# Tuning a nanobody against a DCN1-like protein, one swap at a time

The target is a DCN1-like protein, from a family that helps attach NEDD8 to cullins. The nanobody's site spans several helices and a loop, where hydrophobic side chains lie among charged and polar ones.

Target sequence: MEKLKALLPRLEQELKDTAKFKDFYQFTFTFAKNPGQKGLDLEMAVAYWKLVLSGRFKFLDLWNTFLLEHHKRSIPRDTWNLLLDFGNTIADDMSNYDEEGAWPVLIDDFVEYARPVVTGGKRRNF

Starting nanobody: EVQLVESGGGVVQPGGSLRLSCAASGFTSGPRPMYWYRQAAGIERELIASILSWGLEFYVDSVKGRFTISRDNSENTMYLQMNSLRAEDTGLYYCAANVSQESDDESDGYWGQGTLVTVSS

Predicted starting complex, target first:
Amino acid sequence: MEKLKALLPRLEQELKDTAKFKDFYQFTFTFAKNPGQKGLDLEMAVAYWKLVLSGRFKFLDLWNTFLLEHHKRSIPRDTWNLLLDFGNTIADDMSNYDEEGAWPVLIDDFVEYARPVVTGGKRRNF
Amino acid sequence: EVQLVESGGGVVQPGGSLRLSCAASGFTSGPRPMYWYRQAAGIERELIASILSWGLEFYVDSVKGRFTISRDNSENTMYLQMNSLRAEDTGLYYCAANVSQESDDESDGYWGQGTLVTVSS
Repeated sequence: MEKLKALLPRLEQELKDTAKFKDFYQFTFTFAKNPGQKGLDLEMAVAYWKLVLSGRFKFLDLWNTFLLEHHKRSIPRDTWNLLLDFGNTIADDMSNYDEEGAWPVLIDDFVEYARPVVTGGKRRNF
Repeated sequence: EVQLVESGGGVVQPGGSLRLSCAASGFTSGPRPMYWYRQAAGIERELIASILSWGLEFYVDSVKGRFTISRDNSENTMYLQMNSLRAEDTGLYYCAANVSQESDDESDGYWGQGTLVTVSS
């Protein structure tokens, strides 16, 4: 954690490049994961997401809250990788989310959890 | 078609140096993230160093300051310079590329066969 955190200010200009940031973001999973495990422990995933996605993912706090409430213990690599794509494409009200798309189930579940919150209290669902 | 071939392993005394090479072939695009892993007997493979597609280097604490990763893009070859070798550095050294980049299908990308490093007392 501390080594990656110390590098971020020095990398600020290079991480403005979308392709470089994607590469760095995906590497962060490999860096943070325990040896011999396929997934990333939830507590580690939340901590690293706060470090690398701060200011880059509008639903970061809501996403972390959702995960902690669902008691998920491990984050698969494909969920980690696709969260960046999700954050870059999703509308503020999540109206453009395609439940039939190739999104991981955890992201599908998040969207269902989050829509009532992000629609600004205009609730039509019960 | 994509092949990674490690070389440069051998037997060395404590305090000695070795330079490992990883020749990559079959890739059709420019630089990509590449990794060095180490596996001691009876232990899981561990990541020890990485170099990102744009040249950023990372090291685990146990090798930082002693090992240096580098890459020659003109020859598609990655290197690991290992200095001040210790008995605990003994193991099978692998290079890897495209480790779980787009999907989590457990293929873990491309791996070499490994090169053995023995640091004998």

All structures and binding outcomes here are computed, not measured. Numbering is sequential along each chain rather than by an antibody scheme. Residues belong to the binder unless marked as the target's.

## 1. L52->R

L52, in CDR2, rests against target F24 and F27. Compared with the starting design, L52->R is predicted to bind more weakly. No reliable pose emerges, probably because a charged side chain suits this aromatic patch poorly. Leucine stays.

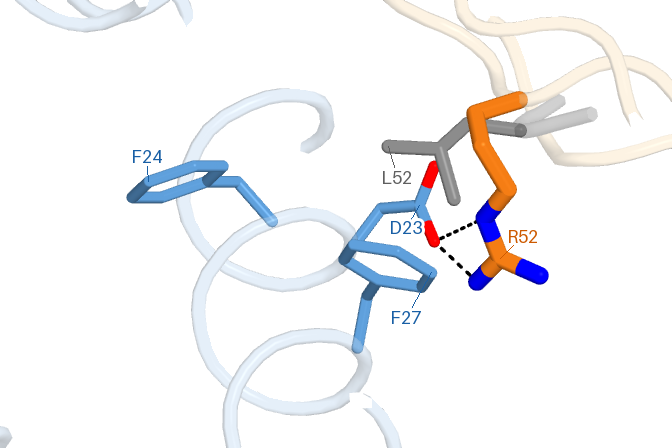
L52->R near target D23, F24 and F27, with the old side chain gray, the new one orange and target residues blue. The close-ups each come from a single predicted structure, whose polar contacts are dashed; the text goes by what most predictions agree on, which may be fewer bonds.

## 2. W54->V

W54, also in CDR2, lies against target E14 and K20. In the W54->V variant, modelled binding is weaker than in the best design so far. The pose is uncertain, but valine is likely too small to cover the same surface. Tryptophan stays.

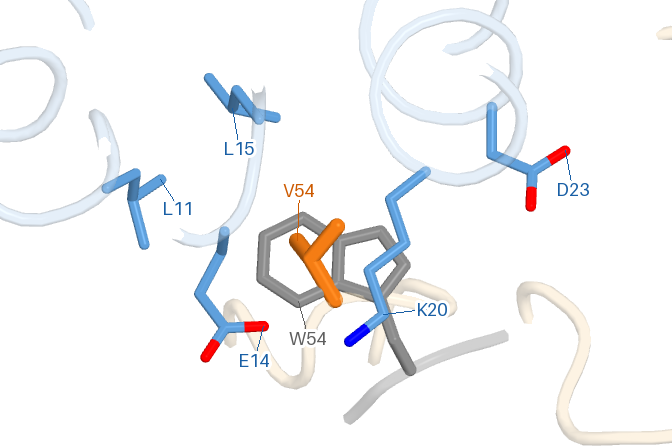
W54->V beside target L11, E14, L15, K20 and D23.

## 3. D104->E

D104, in CDR3, grazes target D78. With D104->E introduced, predicted affinity holds about steady. Glutamate brushes target K38 instead, apparently trading one marginal contact for another, and is not kept.

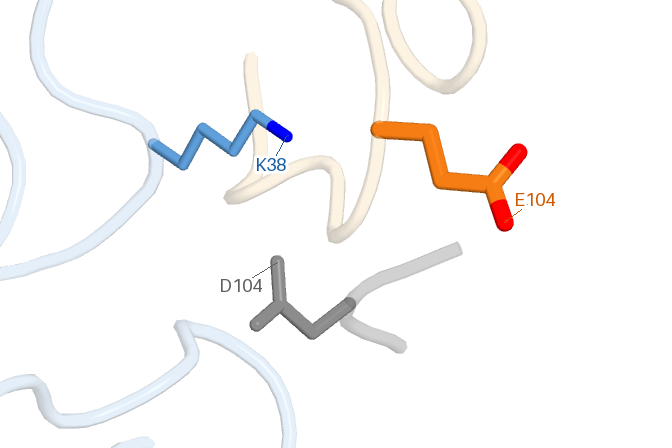
D104->E near target K38, with the old binder laid onto the new pose.

## 4. L52->Y

This step puts tyrosine in place of the leucine against target F24 and F27. Relative to the best design so far, L52->Y gives weaker computed binding. Its placement is unresolved. Since arginine also loses, the position may need a compact, nonpolar side chain, and leucine remains.

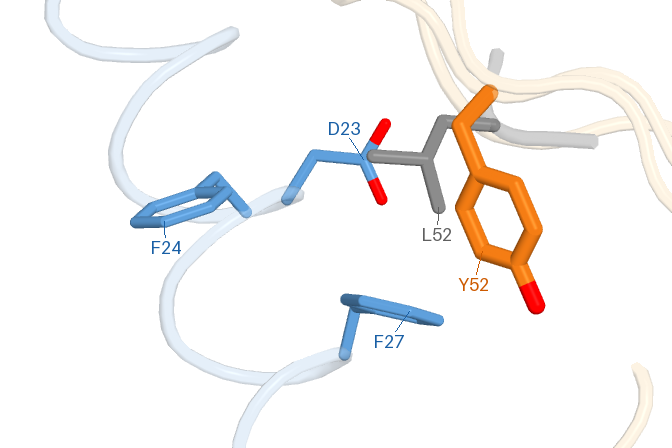
L52->Y beside target D23, F24 and F27.

## 5. Q101->W

Q101, in CDR3, only just reaches target Q26. In the Q101->W variant, binding is predicted to be about as strong as in the best design so far. Tryptophan settles against target Q26, but the fuller contact brings no evident benefit, so glutamine stays.

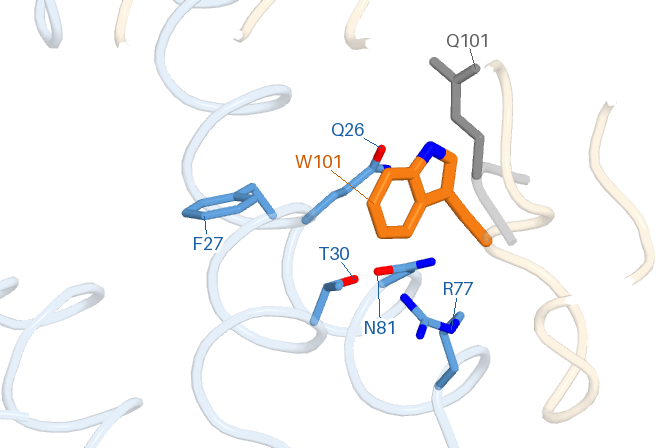
Q101->W with target Q26, F27, T30, R77 and N81.

## 6. F58->V

F58, in CDR2, contacts target L4, L7, F24 and F27. With F58->V introduced, predicted affinity rises. Valine sits against target F27 and F31, where a smaller hydrophobic group may fit more comfortably than another ring. The swap is carried forward.

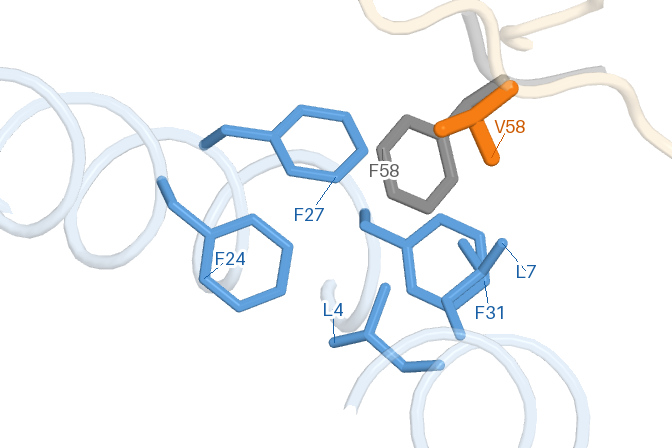
F58->V among target L4, L7, F24, F27 and F31.

## 7. S50->L

S50, in CDR2, lies against target F27. Next to the best design so far, S50->L is predicted to bind far more weakly. No dependable pose is found; leucine plausibly crowds a space with room only for something small. Serine stays.

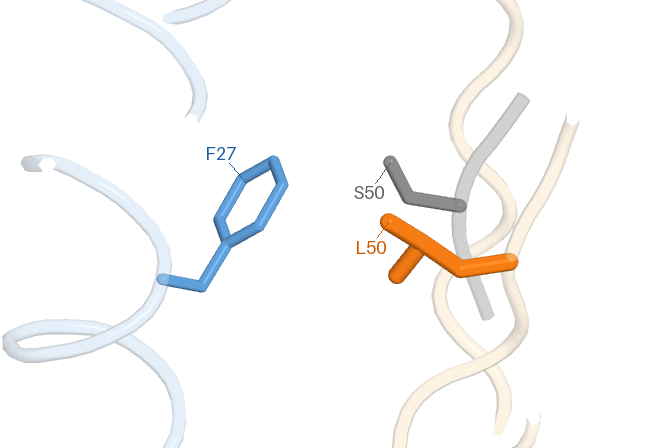
S50->L beside target F27.

## 8. N98->V

N98, in CDR3, makes glancing contact with target T30. In the N98->V variant, modelled binding is stronger than in the best design so far. Valine leans on target R77, perhaps using the nonpolar stretch of that long side chain. The swap is kept.

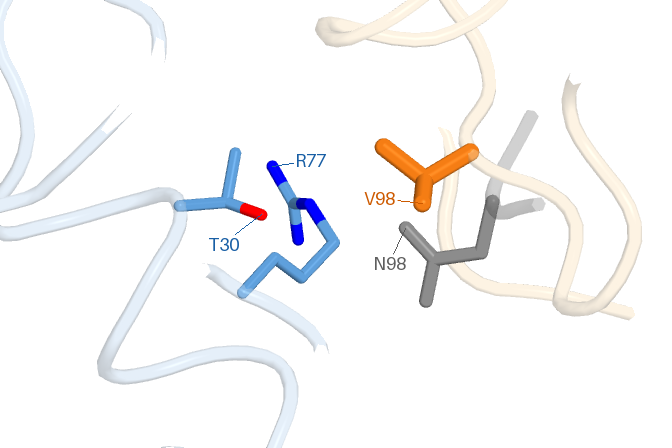
N98->V near target T30 and R77.

## 9. Y35->L

Y35, in CDR1, presses against target F27 and T30. With Y35->L introduced, computed affinity falls. Leucine reaches the same two residues, but W54 loses hydrogen bonds to target D23 and the K20 backbone while gaining one to target E14. Tyrosine may help seat the wider interface, and it stays.

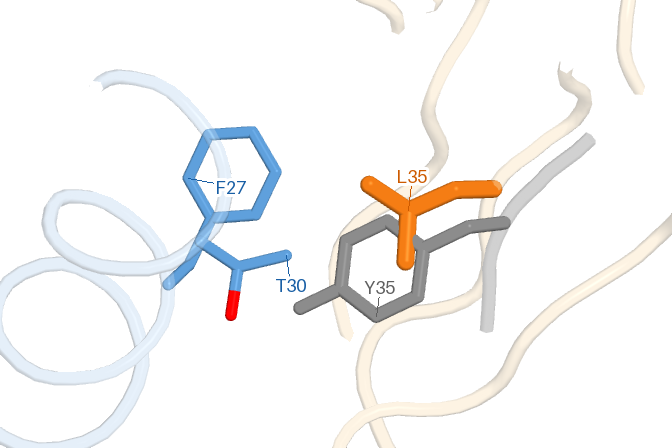
Y35->L beside target F27 and T30.

## 10. V58->F

V58 now contacts target L7 and F27, and this step restores its original ring. Against the best design so far, V58->F gives weaker predicted binding. Phenylalanine reaches target K3, L7, F27 and F31, yet as in step 6, fit seems to matter more than reach. Valine remains.

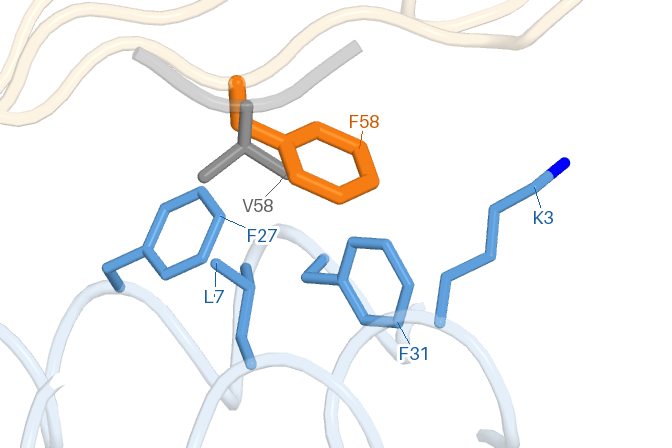
V58->F among target K3, L7, F27 and F31.

## 11. P31->D

P31, in CDR1, has no consistent contact with the target. In the P31->D variant, binding is predicted to be far stronger than in the best design so far.

Aspartate merely grazes target D23, which does not explain the gain. Elsewhere, P33 meets target F27, Y35 hydrogen-bonds to target T30, and W54 reaches target L11 while losing a hydrogen bond to target D23. Replacing a rigid proline may let the loop settle better. The swap is carried forward.

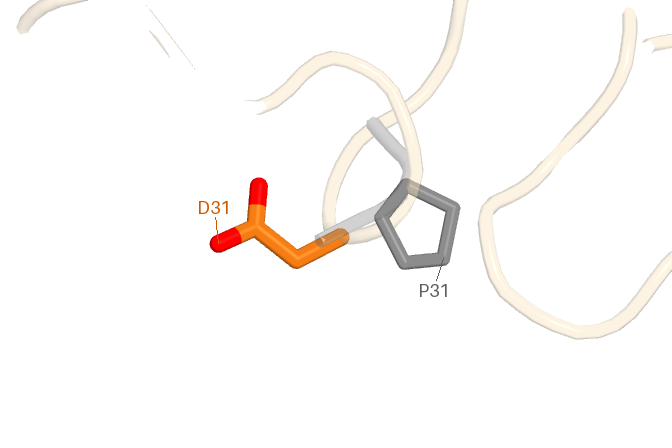
P31->D, with no target residue close enough to be drawn.

## 12. S107->T

S107, in CDR3, skims target K33, Q37, K38 and R77. With S107->T introduced, modelled affinity is essentially unchanged. Threonine makes only faint contact with target R77, so its extra methyl group probably has little to grip. Serine stays.

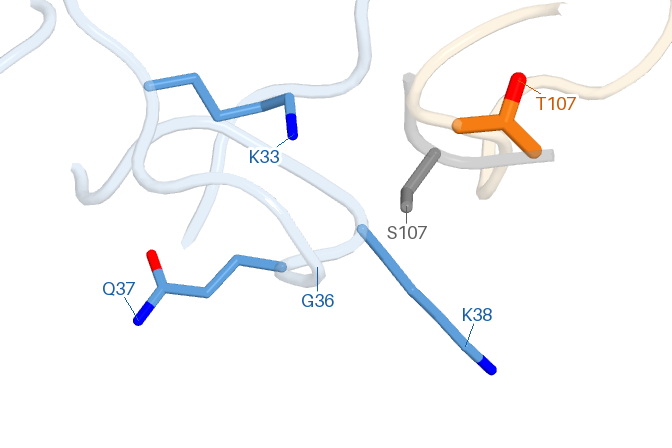
S107->T near target K33, G36, Q37 and K38.

## 13. L56->G

L56, in CDR2, nestles against target L11 and F24. Compared with the best design so far, L56->G has far weaker predicted binding. The complex has no trustworthy pose. Glycine likely empties a hydrophobic contact and may loosen the loop, so leucine stays.

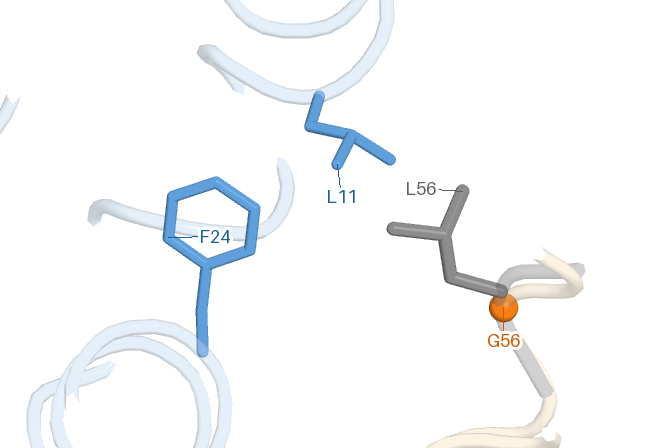
L56->G beside target L11 and F24.

## 14. E102->Y

E102, in CDR3, makes no lasting target contact. In the E102->Y variant, computed binding is stronger than in the best design so far.

Tyrosine hydrogen-bonds to target K22 and Q26 and lies against target N81 and L82. Neighbouring Q101 now rests on target Q26 and hydrogen-bonds to target N81 through both backbone and side chain. A ring with a polar tip seems well suited to this mixed surface. The swap is kept.

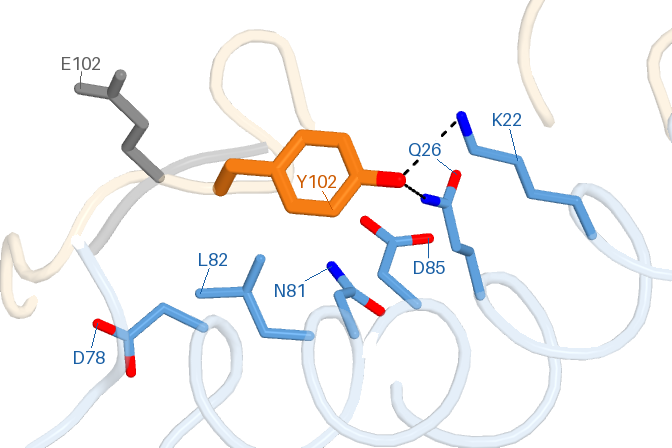
E102->Y among target K22, Q26, D78, N81, L82 and D85.

## 15. V98->I

V98, in CDR3, leans on target R77. With V98->I introduced, predicted affinity stays about level. Isoleucine has the same partner, suggesting that valine already supplies the useful nonpolar surface. Valine remains.

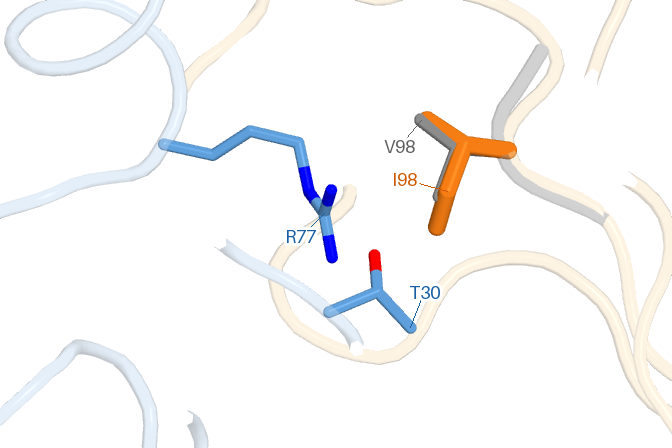
V98->I near target T30 and R77.

## 16. P33->H

P33, in CDR1, sits against target D23 and F27. Relative to the best design so far, P33->H is expected to bind more weakly.

Histidine keeps both partners, adds target Q26 and hydrogen-bonds to target D23. However, Y35 loses its hydrogen bond to target T30, W54 parts from target L11 and L15, and binder K64 nears the like-charged target R10. The larger ring may shift the binder at a net cost. Proline stays.

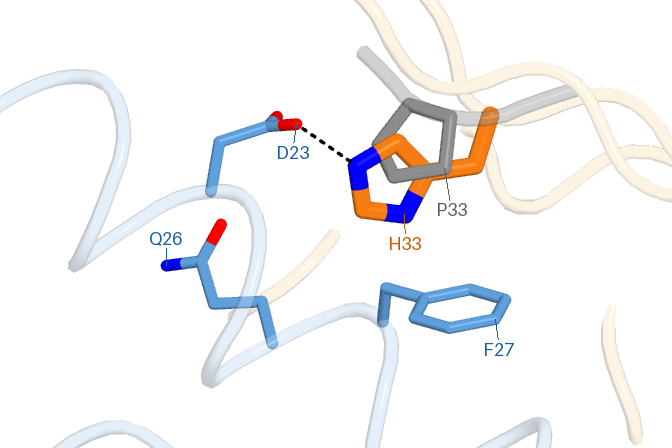
P33->H beside target D23, Q26 and F27.

## 17. R32->G

R32, in CDR1, lightly brushes target D23. In the R32->G variant, predicted binding is far weaker than in the best design so far.

The local contact is similarly faint with glycine, but L47 loses target F31, Q101 loses target Q26, and Y59 loses its backbone hydrogen bond to target K3. Arginine may support a loop shape that orients the whole binder, and it stays.

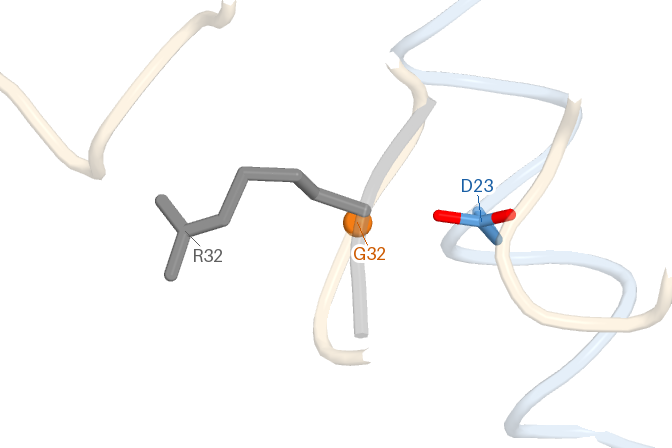
R32->G near target D23.

## What the predictions favor

The best design overall carries P31->D, F58->V, N98->V and E102->Y. It is predicted to bind far more strongly than the start, with a confidently modelled interface.

Final nanobody: EVQLVESGGGVVQPGGSLRLSCAASGFTSGDRPMYWYRQAAGIERELIASILSWGLEVYVDSVKGRFTISRDNSENTMYLQMNSLRAEDTGLYYCAAVVSQYSDDESDGYWGQGTLVTVSS

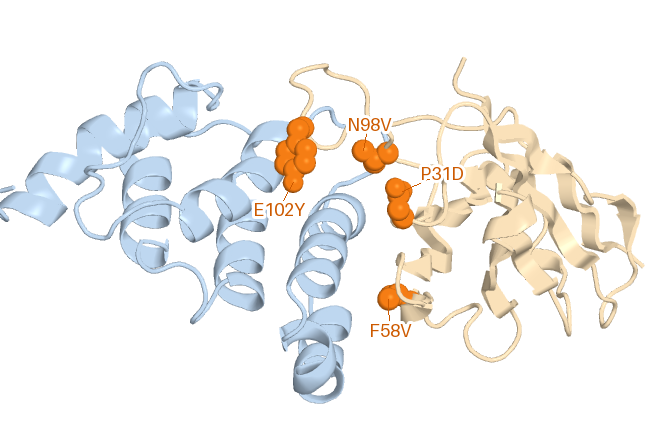
The final complex, with the target pale blue, the binder pale orange and side chains that differ from the start as orange spheres.

The predictions favor a closely fitted CDR2 over the target's hydrophobic patch of L11, F24, F27 and F31. That means a small residue at binder position 50, leucines at 52 and 56, a broad tryptophan at 54, and valine rather than phenylalanine at 58. In CDR1, they favor P33 and Y35 against target F27, with D31 and R32 probably helping indirectly.

In CDR3, they favor valine or isoleucine at 98 against target R77, and tyrosine at 102 for both packing and hydrogen bonds. The swaps tried at 101, 104 and 107 make little difference. Several modelled polar links remain untested: S53 hydrogen-bonds to target D23, while D61 and D108 form salt bridges with target K3 and K33, respectively.

The predictions disfavor added bulk at binder positions 33, 50, 52 and 58, and trimmed side chains at 32, 35, 54 and 56.